Mutating a minibinder against a pyridoxamine 5'-phosphate oxidase domain

The target is a pyridoxamine 5'-phosphate oxidase N-terminal domain-containing protein from Desulfuromonadia.

Target sequence: MGSNVNGKISQEIIEYIGGTLWAELATVREDGSPVVRTIGAFALDNGGSSIYFATLPNADKTRQIEANNRVSFFFQHEGQQLHEFRNAEVIGSAAKIDADDKLERAVRSIAERSPFVREHIEKNGVGTFGFYEVTASEIKFLDYRKGIGPEAIETVIL

Starting binder, the first template: SSDFLNILDDAFDVLFPLAERYGIVDEVSEMFYDVYKEVMKVVAAEDADDEDADDEDADLRDRMRRFLKEFMDLVAEAEAREEAEEAAEQ

A model of the two together, with the target as the first chain:
């Protein structure tokens, strides 16, 4: 079936992304170079079309996103057997969350997933982190349980 | 410098999921908070063009190295406990 889905992200993709220990976020430097780093503090919202992440303020990725908001967010679990191998690539745009109501949602979403982030915010305040939203425009999900070929790939256009 | 922010940010993203996985969040949170405060002081000094920033950079590098070592030791201890528990249950 490697076909497009009508803008609905399946529960399996949502659960796969949410179960990822270390995700990788690609941003673009001013010189056009793609660069990647690990993101451990993230959570899904809006049926999987939004992914919030927390980062330290003024890290390199924050300046890169400010200059070019195009990102790719990659989710691959560790220790997968080949015949059940899956991963997810979320292509979209990232923006800093400044609106109070969305910031509260992002903070709550990440804190539910991460006791470490919750505890640190409680002790030191929400200003400890910058919060970002990746709005997905396309998700590519690879699933070798479905076969090795076009049928293994599901693309969701949003 | 912003280098310290990126270093601490990378460590945060790698380490805190491990702290959660191994149930050592309480042990790690205080250590992280202390380092975080020092990083933010250095960043503030650099923004203000404070001449003391260079001295704080050297101290901060030493503190960050010690933090990482202590965290890695805690993780190794937690992994050893889990491996011993799994072996005993087989």
């Amino acid at each position: 079936m490697g076909s497009n889905v009508n803008g609905k992200i399946s529960q399996e993709i949502i659960e796969y992304i949410g179960g990822t220990l270390w995700a990788e976020l690609a941003t673009v430097r001013e010189d056009g170079s793609p660069v990647v780093r690990t993101i451990g503090a993230f959570a899904l919202d809006n049926g999987g079309s939004s992914i919030y992440f927390a980062t330290l303020p003024n890290a390199d990725k924050t300046r890169q996103i400010e200059a070019n908001n195009r990102v790719s967010f990659f989710f691959q679990h560790e220790g997968q057997q080949l015949h059940e191998f899956r991963n997810a690539e979320v292509i979209g745009s990232a923006a800093k969350i400044d609106a109070d109501d969305k910031l509260e949602r992002a903070v709550r979403s990440i804190a539910e997933r991460s006791p470490f982030v919750r505890e640190h915010i409680e002790k030191n305040g929400v200003g400890t982190f910058g919060f970002y939203e990746v709005t997905a425009s396309e998700i590519k999900f690879l699933d070798y349980r479905k076969g090795i070929g076009p049928e293994a790939i599901e693309t969701v256009i949003l | 410098s912003s280098d310290f922010l990126n270093i601490l940010d990378d460590a945060f993203d790698v380490l805190f999921p491990l702290a959660e996985r191994y149930g050592i969040v309480d042990e790690v949170s205080e250590m992280f908070y202390d380092v975080y405060k020092e990083v933010m002081k250095v960043v503030a000094a650099e923004d203000a063009d404070d001449e003391d920033a260079d001295d704080e950079d050297a101290d901060l590098r030493d503190r960050m190295r010690r933090f990482l070592k202590e965290f890695m030791d805690l993780v190794a201890e937690a992994e050893a406990r889990e491996e011993a528990e799994e072996a005993a249950e087989q």

All structures and effects described here are computed, not measured, and real binding may differ.

1. The binder's D13, in helix 1, rests against target T38 and I39 and hydrogen-bonds to the backbone of target G40. Its Y33, in helix 2, touches target H120 and hydrogen-bonds to target N124. Do D13P and Y33L together leave predicted binding unchanged? Result: No, it goes down, and the template stays. P13 keeps the packing and gains a backbone hydrogen bond to target W22, but the bond to G40 goes, and L33 only grazes its partners. Proline may strain the helix and leucine may be too short, but either mutation could be responsible.

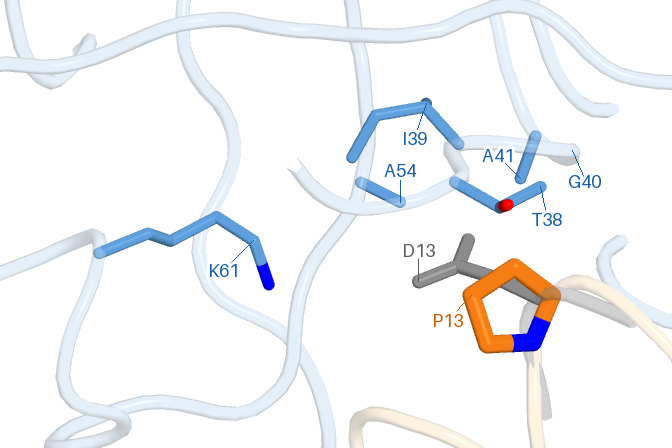
D13P beside target T38, I39, G40 and K61, with the old side chain gray, the new one orange and target residues blue. Here and below, any dashes link polar atoms that lie close in one sampled model; the text goes by what most predictions agree on, which may be fewer bonds.

2. Binder L8, in helix 1, lies against target L56. Is L8D likely to harm binding? Result: Yes, the predicted harm is large, and the mutant is dropped. The model no longer finds a reliable bound position. Aspartate probably fails because shielding its charge from water beside a leucine is costly.

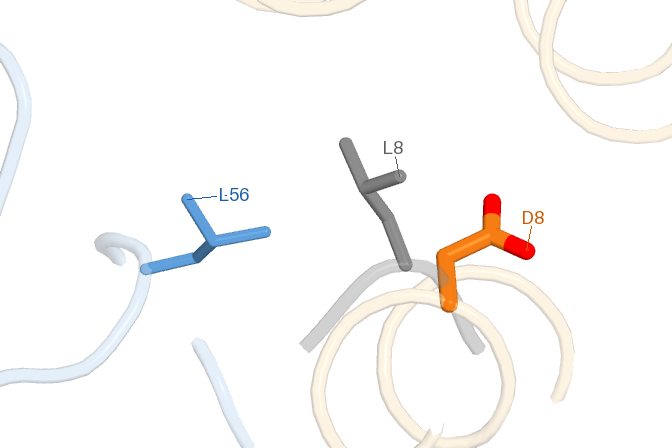
L8D beside target L56.

3. Binder V14, in helix 1, touches target W22 and T38, and its backbone hydrogen-bonds to W22. Does V14I gain or lose predicted affinity relative to the template? Result: Neither, so V14 stays. I14 makes the same contacts, while binder F32 loses touch with target H120. Both side chains are branched and nonpolar, and the extra carbon seems to add nothing useful.

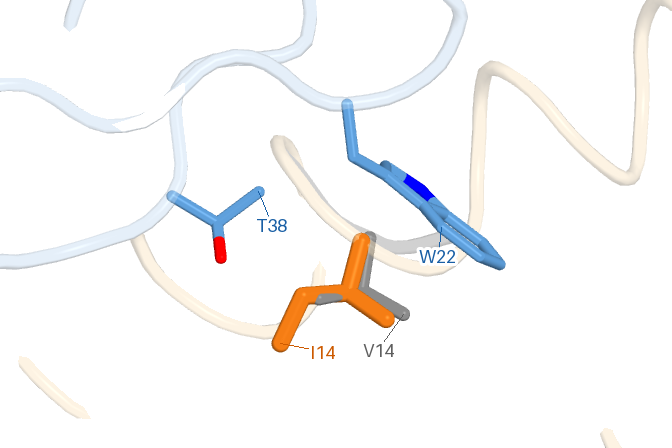
V14I beside target W22 and T38.

4. Binder D10, in helix 1, only brushes target R37. What is the verdict on D10N: tighter, looser or the same? Result: About the same in the prediction, and the template stands. N10 has no lasting target contact, and binder L5 settles against target L56. The charge at position 10 apparently contributes little, despite the nearby arginine.

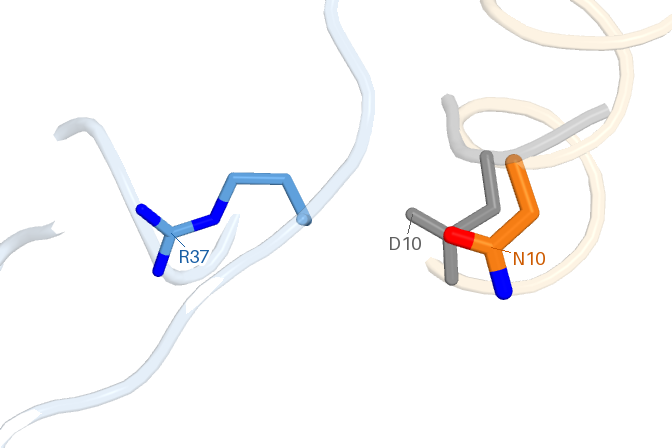
D10N near target R37.

5. In helix 2, binder F32 packs against target F116 and H120, while Y33 meets target H120 and N124. Do F32L and Y33L leave predicted binding unchanged? Result: No, it falls, and both are discarded. L32 keeps only F116, and L33 touches its partners without the hydrogen bond to N124. A new salt bridge from binder D26 to target K123 and a hydrogen bond from binder S29 to target H120 do not compensate. Aromatic rings may cover this surface better than leucines.

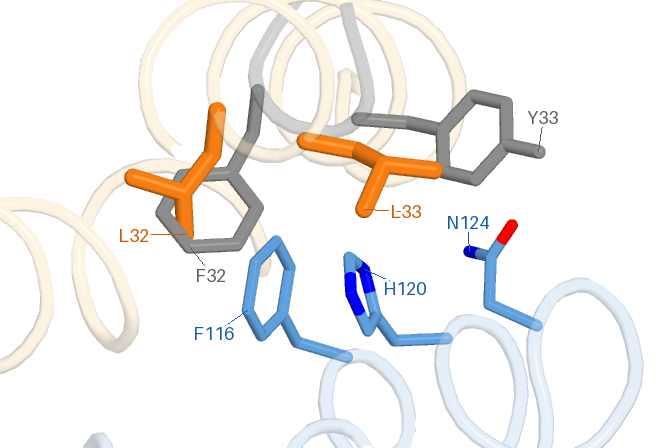
F32L and Y33L beside target F116, H120 and N124.

6. Binder L5, near the start of helix 1, skims target L56, P57 and N58. Is L5D likely to harm binding? Result: No, it is likely neutral, and L5 is retained. D5 rests on target N58. Unlike position 8, this spot probably lies at the rim, where a charge can stay in water.

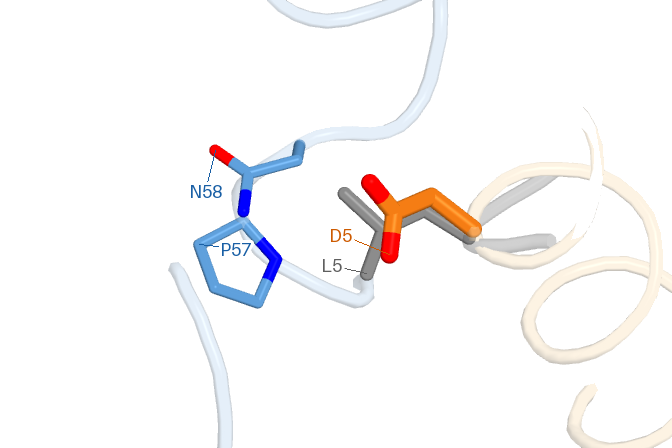
L5D beside target P57 and N58.

7. Binder L5 lightly touches target residues 56 to 58, and binder F32 lies on target F116 and H120. Does combining L5R with F32Q gain or lose predicted affinity? Result: It loses a great deal, and the template stays. No dependable complex emerges. Position 5 has already tolerated a charge, so replacing the ring at 32 with a polar amide is the likelier cause, although arginine is not tested alone.

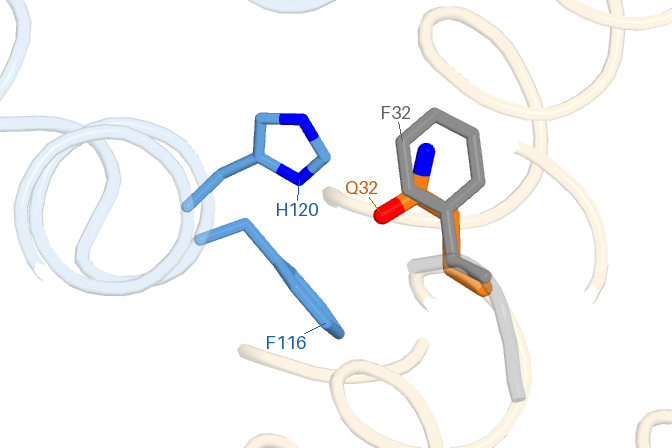
F32Q beside target F116 and H120.

8. Binder V25, in helix 2, sits against target P115 and F116. Is V25I predicted to bind tighter, looser or the same? Result: The same, so it is not adopted. I25 touches the same residues, suggesting that valine already supplies the nonpolar surface this spot can use.

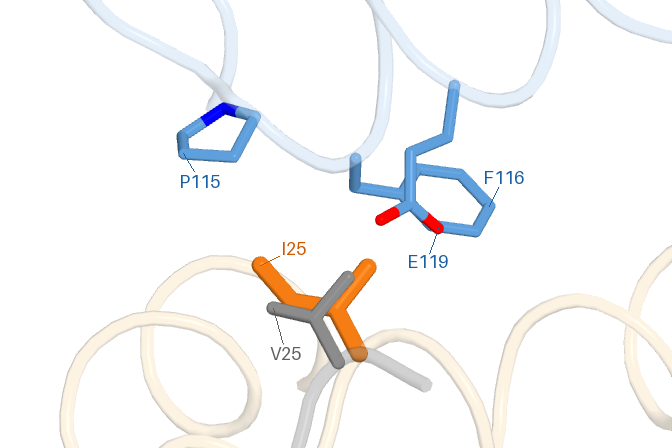
V25I beside target P115, F116 and E119.

9. Binder E20, in helix 1, touches target S114 and P115 and hydrogen-bonds to S114 and the backbone of target F116. Does E20D leave predicted binding unchanged? Result: No, it goes up, and this mutant becomes the template. D20 keeps those interactions and also packs against F116. Binder L5 and V25 now reach target L56 and E119, respectively, though binder F12 loses target V117. An acid suits the exposed backbone NH groups at the start of a helix, as here on the target, and the shorter aspartate may hold that position more snugly.

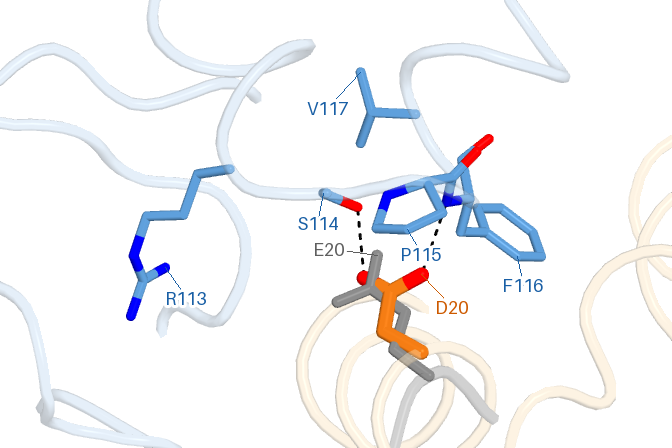
E20D beside target R113, S114, P115, F116 and V117.

10. Binder F12, in helix 1, nestles among target A41, F116 and F129. Its neighbor D13 contacts target T38, I39 and G40 and, in this template, forms a salt bridge with target K61. Are F12L and D13Y likely to harm binding? Result: Yes, harm is predicted, and neither is kept. L12 leaves the aromatic pocket for target L56. Y13 spreads over target I39, A41, A54 and T55 and hydrogen-bonds to the L56 backbone. These new contacts may not repay the vacated pocket, or the tyrosine may itself crowd the site.

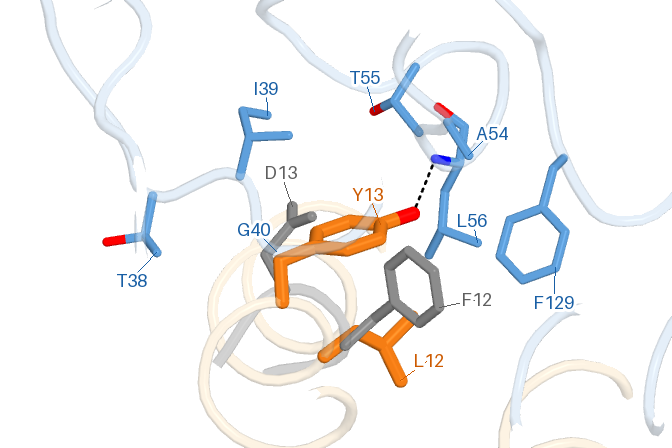
F12L and D13Y among target T38, I39, G40, A54, T55, L56 and F129.

11. Binder D26, in helix 2, sits near the like-charged target E119. Does D26E gain or lose predicted affinity? Result: Neither, and D26 remains. E26 hardly meets E119, and binder F16 loses contact with target S114. Any repulsion here is probably mild, though a swap that keeps the charge is a weak test.

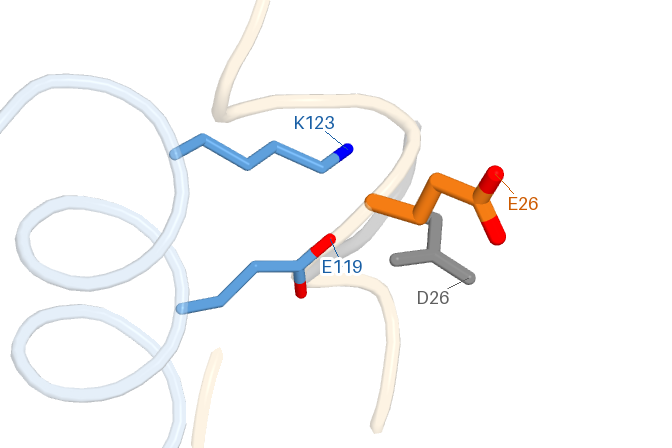
D26E near target E119 and K123.

12. Binder D13 contacts target residues 38 to 40 and K61, while binder Y33 lies on target H120 and N124. What is the verdict on D13G with Y33R? Result: Predicted binding is about the same, and the template is unchanged. G13 makes only glancing contact, and R33 keeps N124. Binder D26 pairs with target K123, while binder F32 trades target F116 for L56. The polar contacts of D13 look dispensable, although a gain from one mutation could hide a loss from the other.

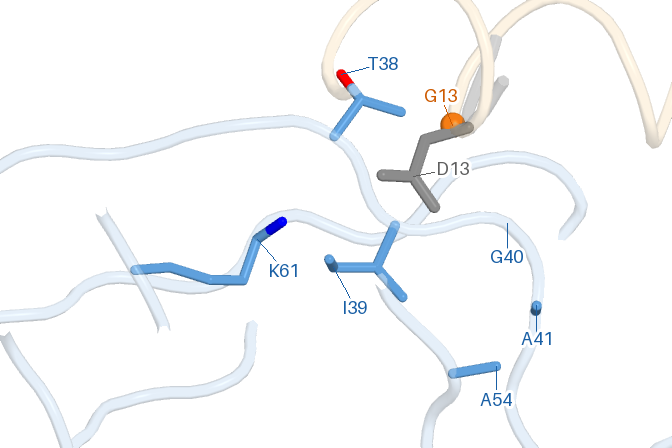
D13G beside target T38, I39, G40, A41, A54 and K61.

13. Binder N6, in helix 1, hydrogen-bonds to both the side chain and backbone of target D60. Binder Y36, in helix 2, touches target L56 and T128. Do N6D and Y36V leave predicted binding unchanged? Result: No, it drops, and the mutant is set aside. D6 keeps the backbone bond but loses the other and puts a negative charge beside D60. V36 reaches only T128. Repulsion and reduced packing are both plausible causes.

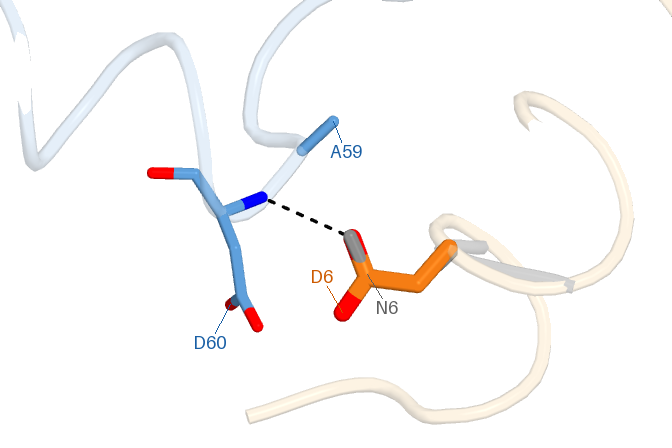
N6D beside target A59 and D60.

14. Binder D20 hydrogen-bonds to target S114 and the F116 backbone, and binder Y36 rests on target L56 and T128. Are D20L and Y36F likely to harm binding? Result: Yes, severely in the prediction, so the template stays. The binder cannot be placed with confidence. Y36F removes only a hydroxyl, whereas leucine cannot make any of aspartate's side-chain hydrogen bonds, making D20L the stronger suspect.

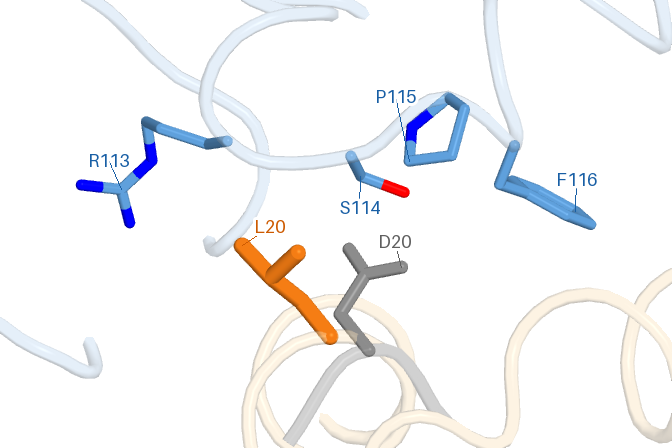
D20L beside target R113, S114, P115 and F116.

15. Binder P17, in helix 1, packs against target L21, W22 and G40, and binder D20 engages target residues 114 to 116. Do P17D and D20N gain or lose predicted affinity? Result: They lose heavily and are rejected. The model settles on no convincing arrangement. P17D brings charge to a nonpolar patch, while D20N removes it from a site that seems to welcome it. Either could explain the loss.

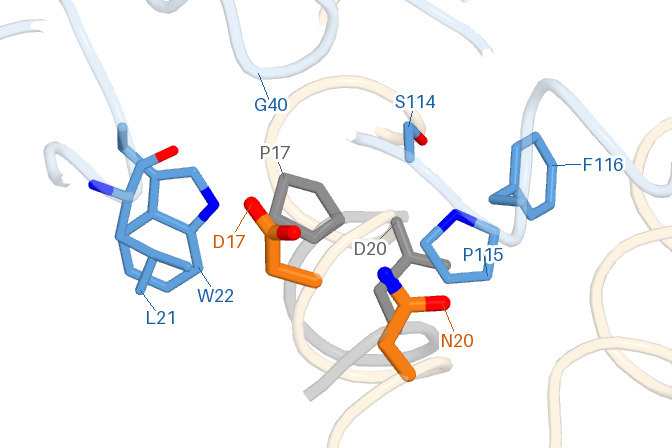
P17D and D20N among target L21, W22, G40, S114, P115 and F116.

16. Binder L5 now touches target L56 and N58, and binder D13 contacts target residues 38 to 40 and K61. Is L5V with D13G predicted to bind tighter, looser or the same? Result: Tighter, and both mutations enter the template. V5 rests on target A59, and G13 scarcely touches the target. Binder F12 gains target A54, T55 and L56, while binder F16 gives up target G40, A41 and S114. Smaller side chains may let helix 1 seat F12 more fully. D13G brought no gain alongside Y33R, so neither mutation can take sole credit.

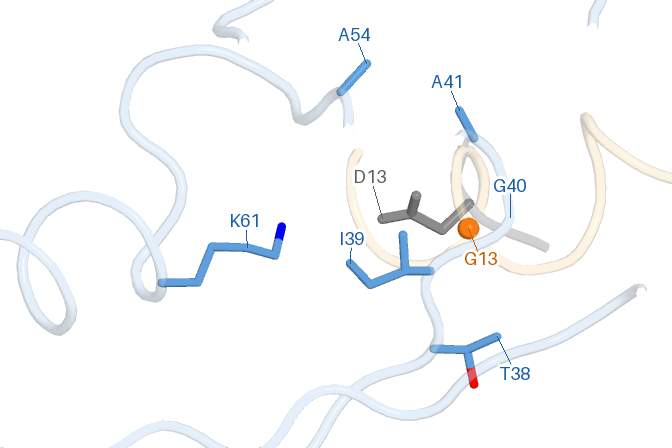
D13G beside target T38, I39, G40, A41, A54 and K61.

17. Binder A19, in helix 1, just grazes target F116. Does A19I leave predicted binding unchanged? Result: No, it goes down, and A19 is kept. I19 packs against F116, and binder F16 regains target G40, A41 and S114, but binder F12 loses target A54, T55 and V117. The added bulk seems to shift the helix, buying contact at the expense of the F12 pocket.

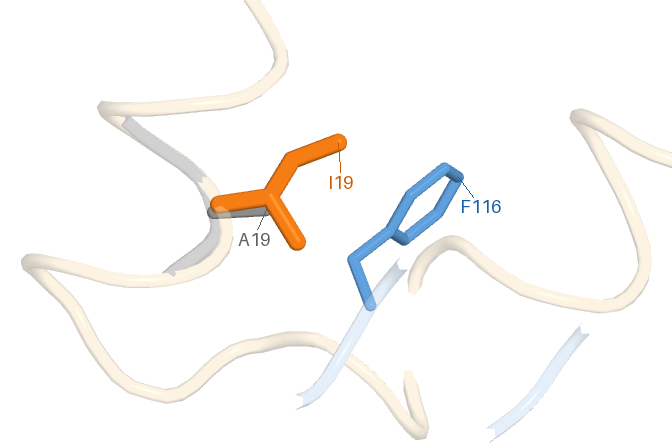
A19I beside target F116.

18. Binder N6 hydrogen-bonds to target D60, and binder Y33 now packs against target N124 alone. Are N6D and Y33K likely to harm binding? Result: Yes, the expected harm is large, and the template stays. D6 again sets its charge beside D60, while K33 still touches N124. Binder F12 loses target T55 and L56, and binder S29 loses its hydrogen bond to target E119. Both mutants carrying N6D fare worse, which suggests repulsion, but the contacts do not fully explain the size of this drop.

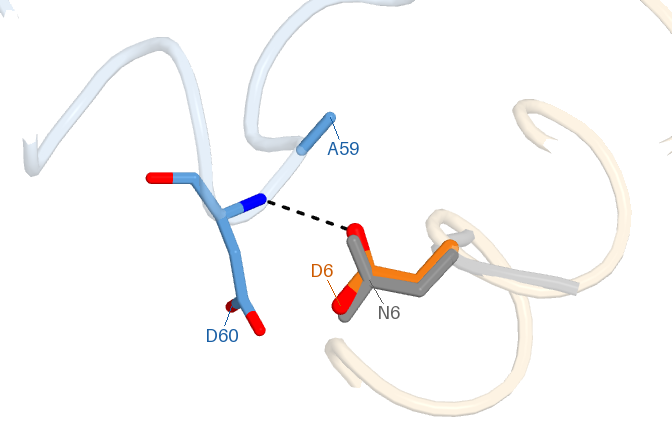
N6D beside target A59 and D60.

The best design overall is mutant 16, which carries L5V, D13G and E20D and is predicted to bind far better than the starting binder.

Final sequence: SSDFVNILDDAFGVLFPLADRYGIVDEVSEMFYDVYKEVMKVVAAEDADDEDADDEDADLRDRMRRFLKEFMDLVAEAEAREEAEEAAEQ

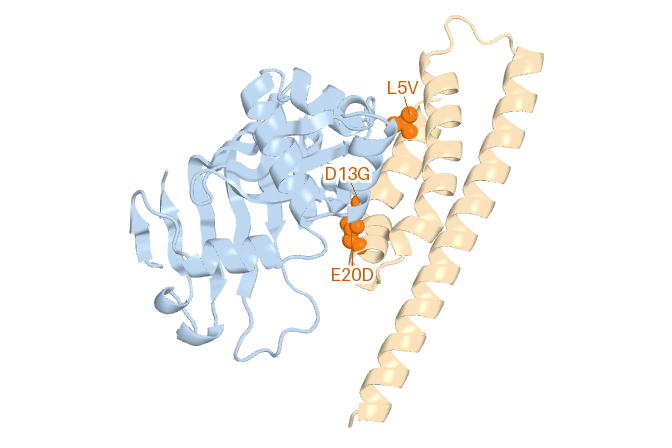
The final complex, with the target pale blue, the binder pale orange and side chains that differ from the start as orange spheres.

What does this target want from a binder? The predictions favor a nonpolar core: leucine at binder position 8 against target L56, and phenylalanines at 12 and 32 around target F116, with F12 also reaching target A41, V117, F129 and residues 54 to 56. Valine or isoleucine serves at binder positions 14 and 25, beside target W22 and P115, respectively.

Around this core, the predictions favor aspartate at binder position 20 for target S114 and the F116 backbone, and neutral asparagine at 6 for target D60. Binder D9 bonds to target T55, L56 and K61 in both the starting and final models, but is never mutated. Small residues do well at binder positions 13 and 19, with glycine at 13 helping when paired with valine at 5. Binder positions 5, 10 and 26 tolerate some change.

The models argue most directly against aspartate at binder position 8 and extra bulk at 19. Paired mutations also caution against an acid at 6 or 17, losing the acid at 20, and removing the rings at 12, 32 or 36.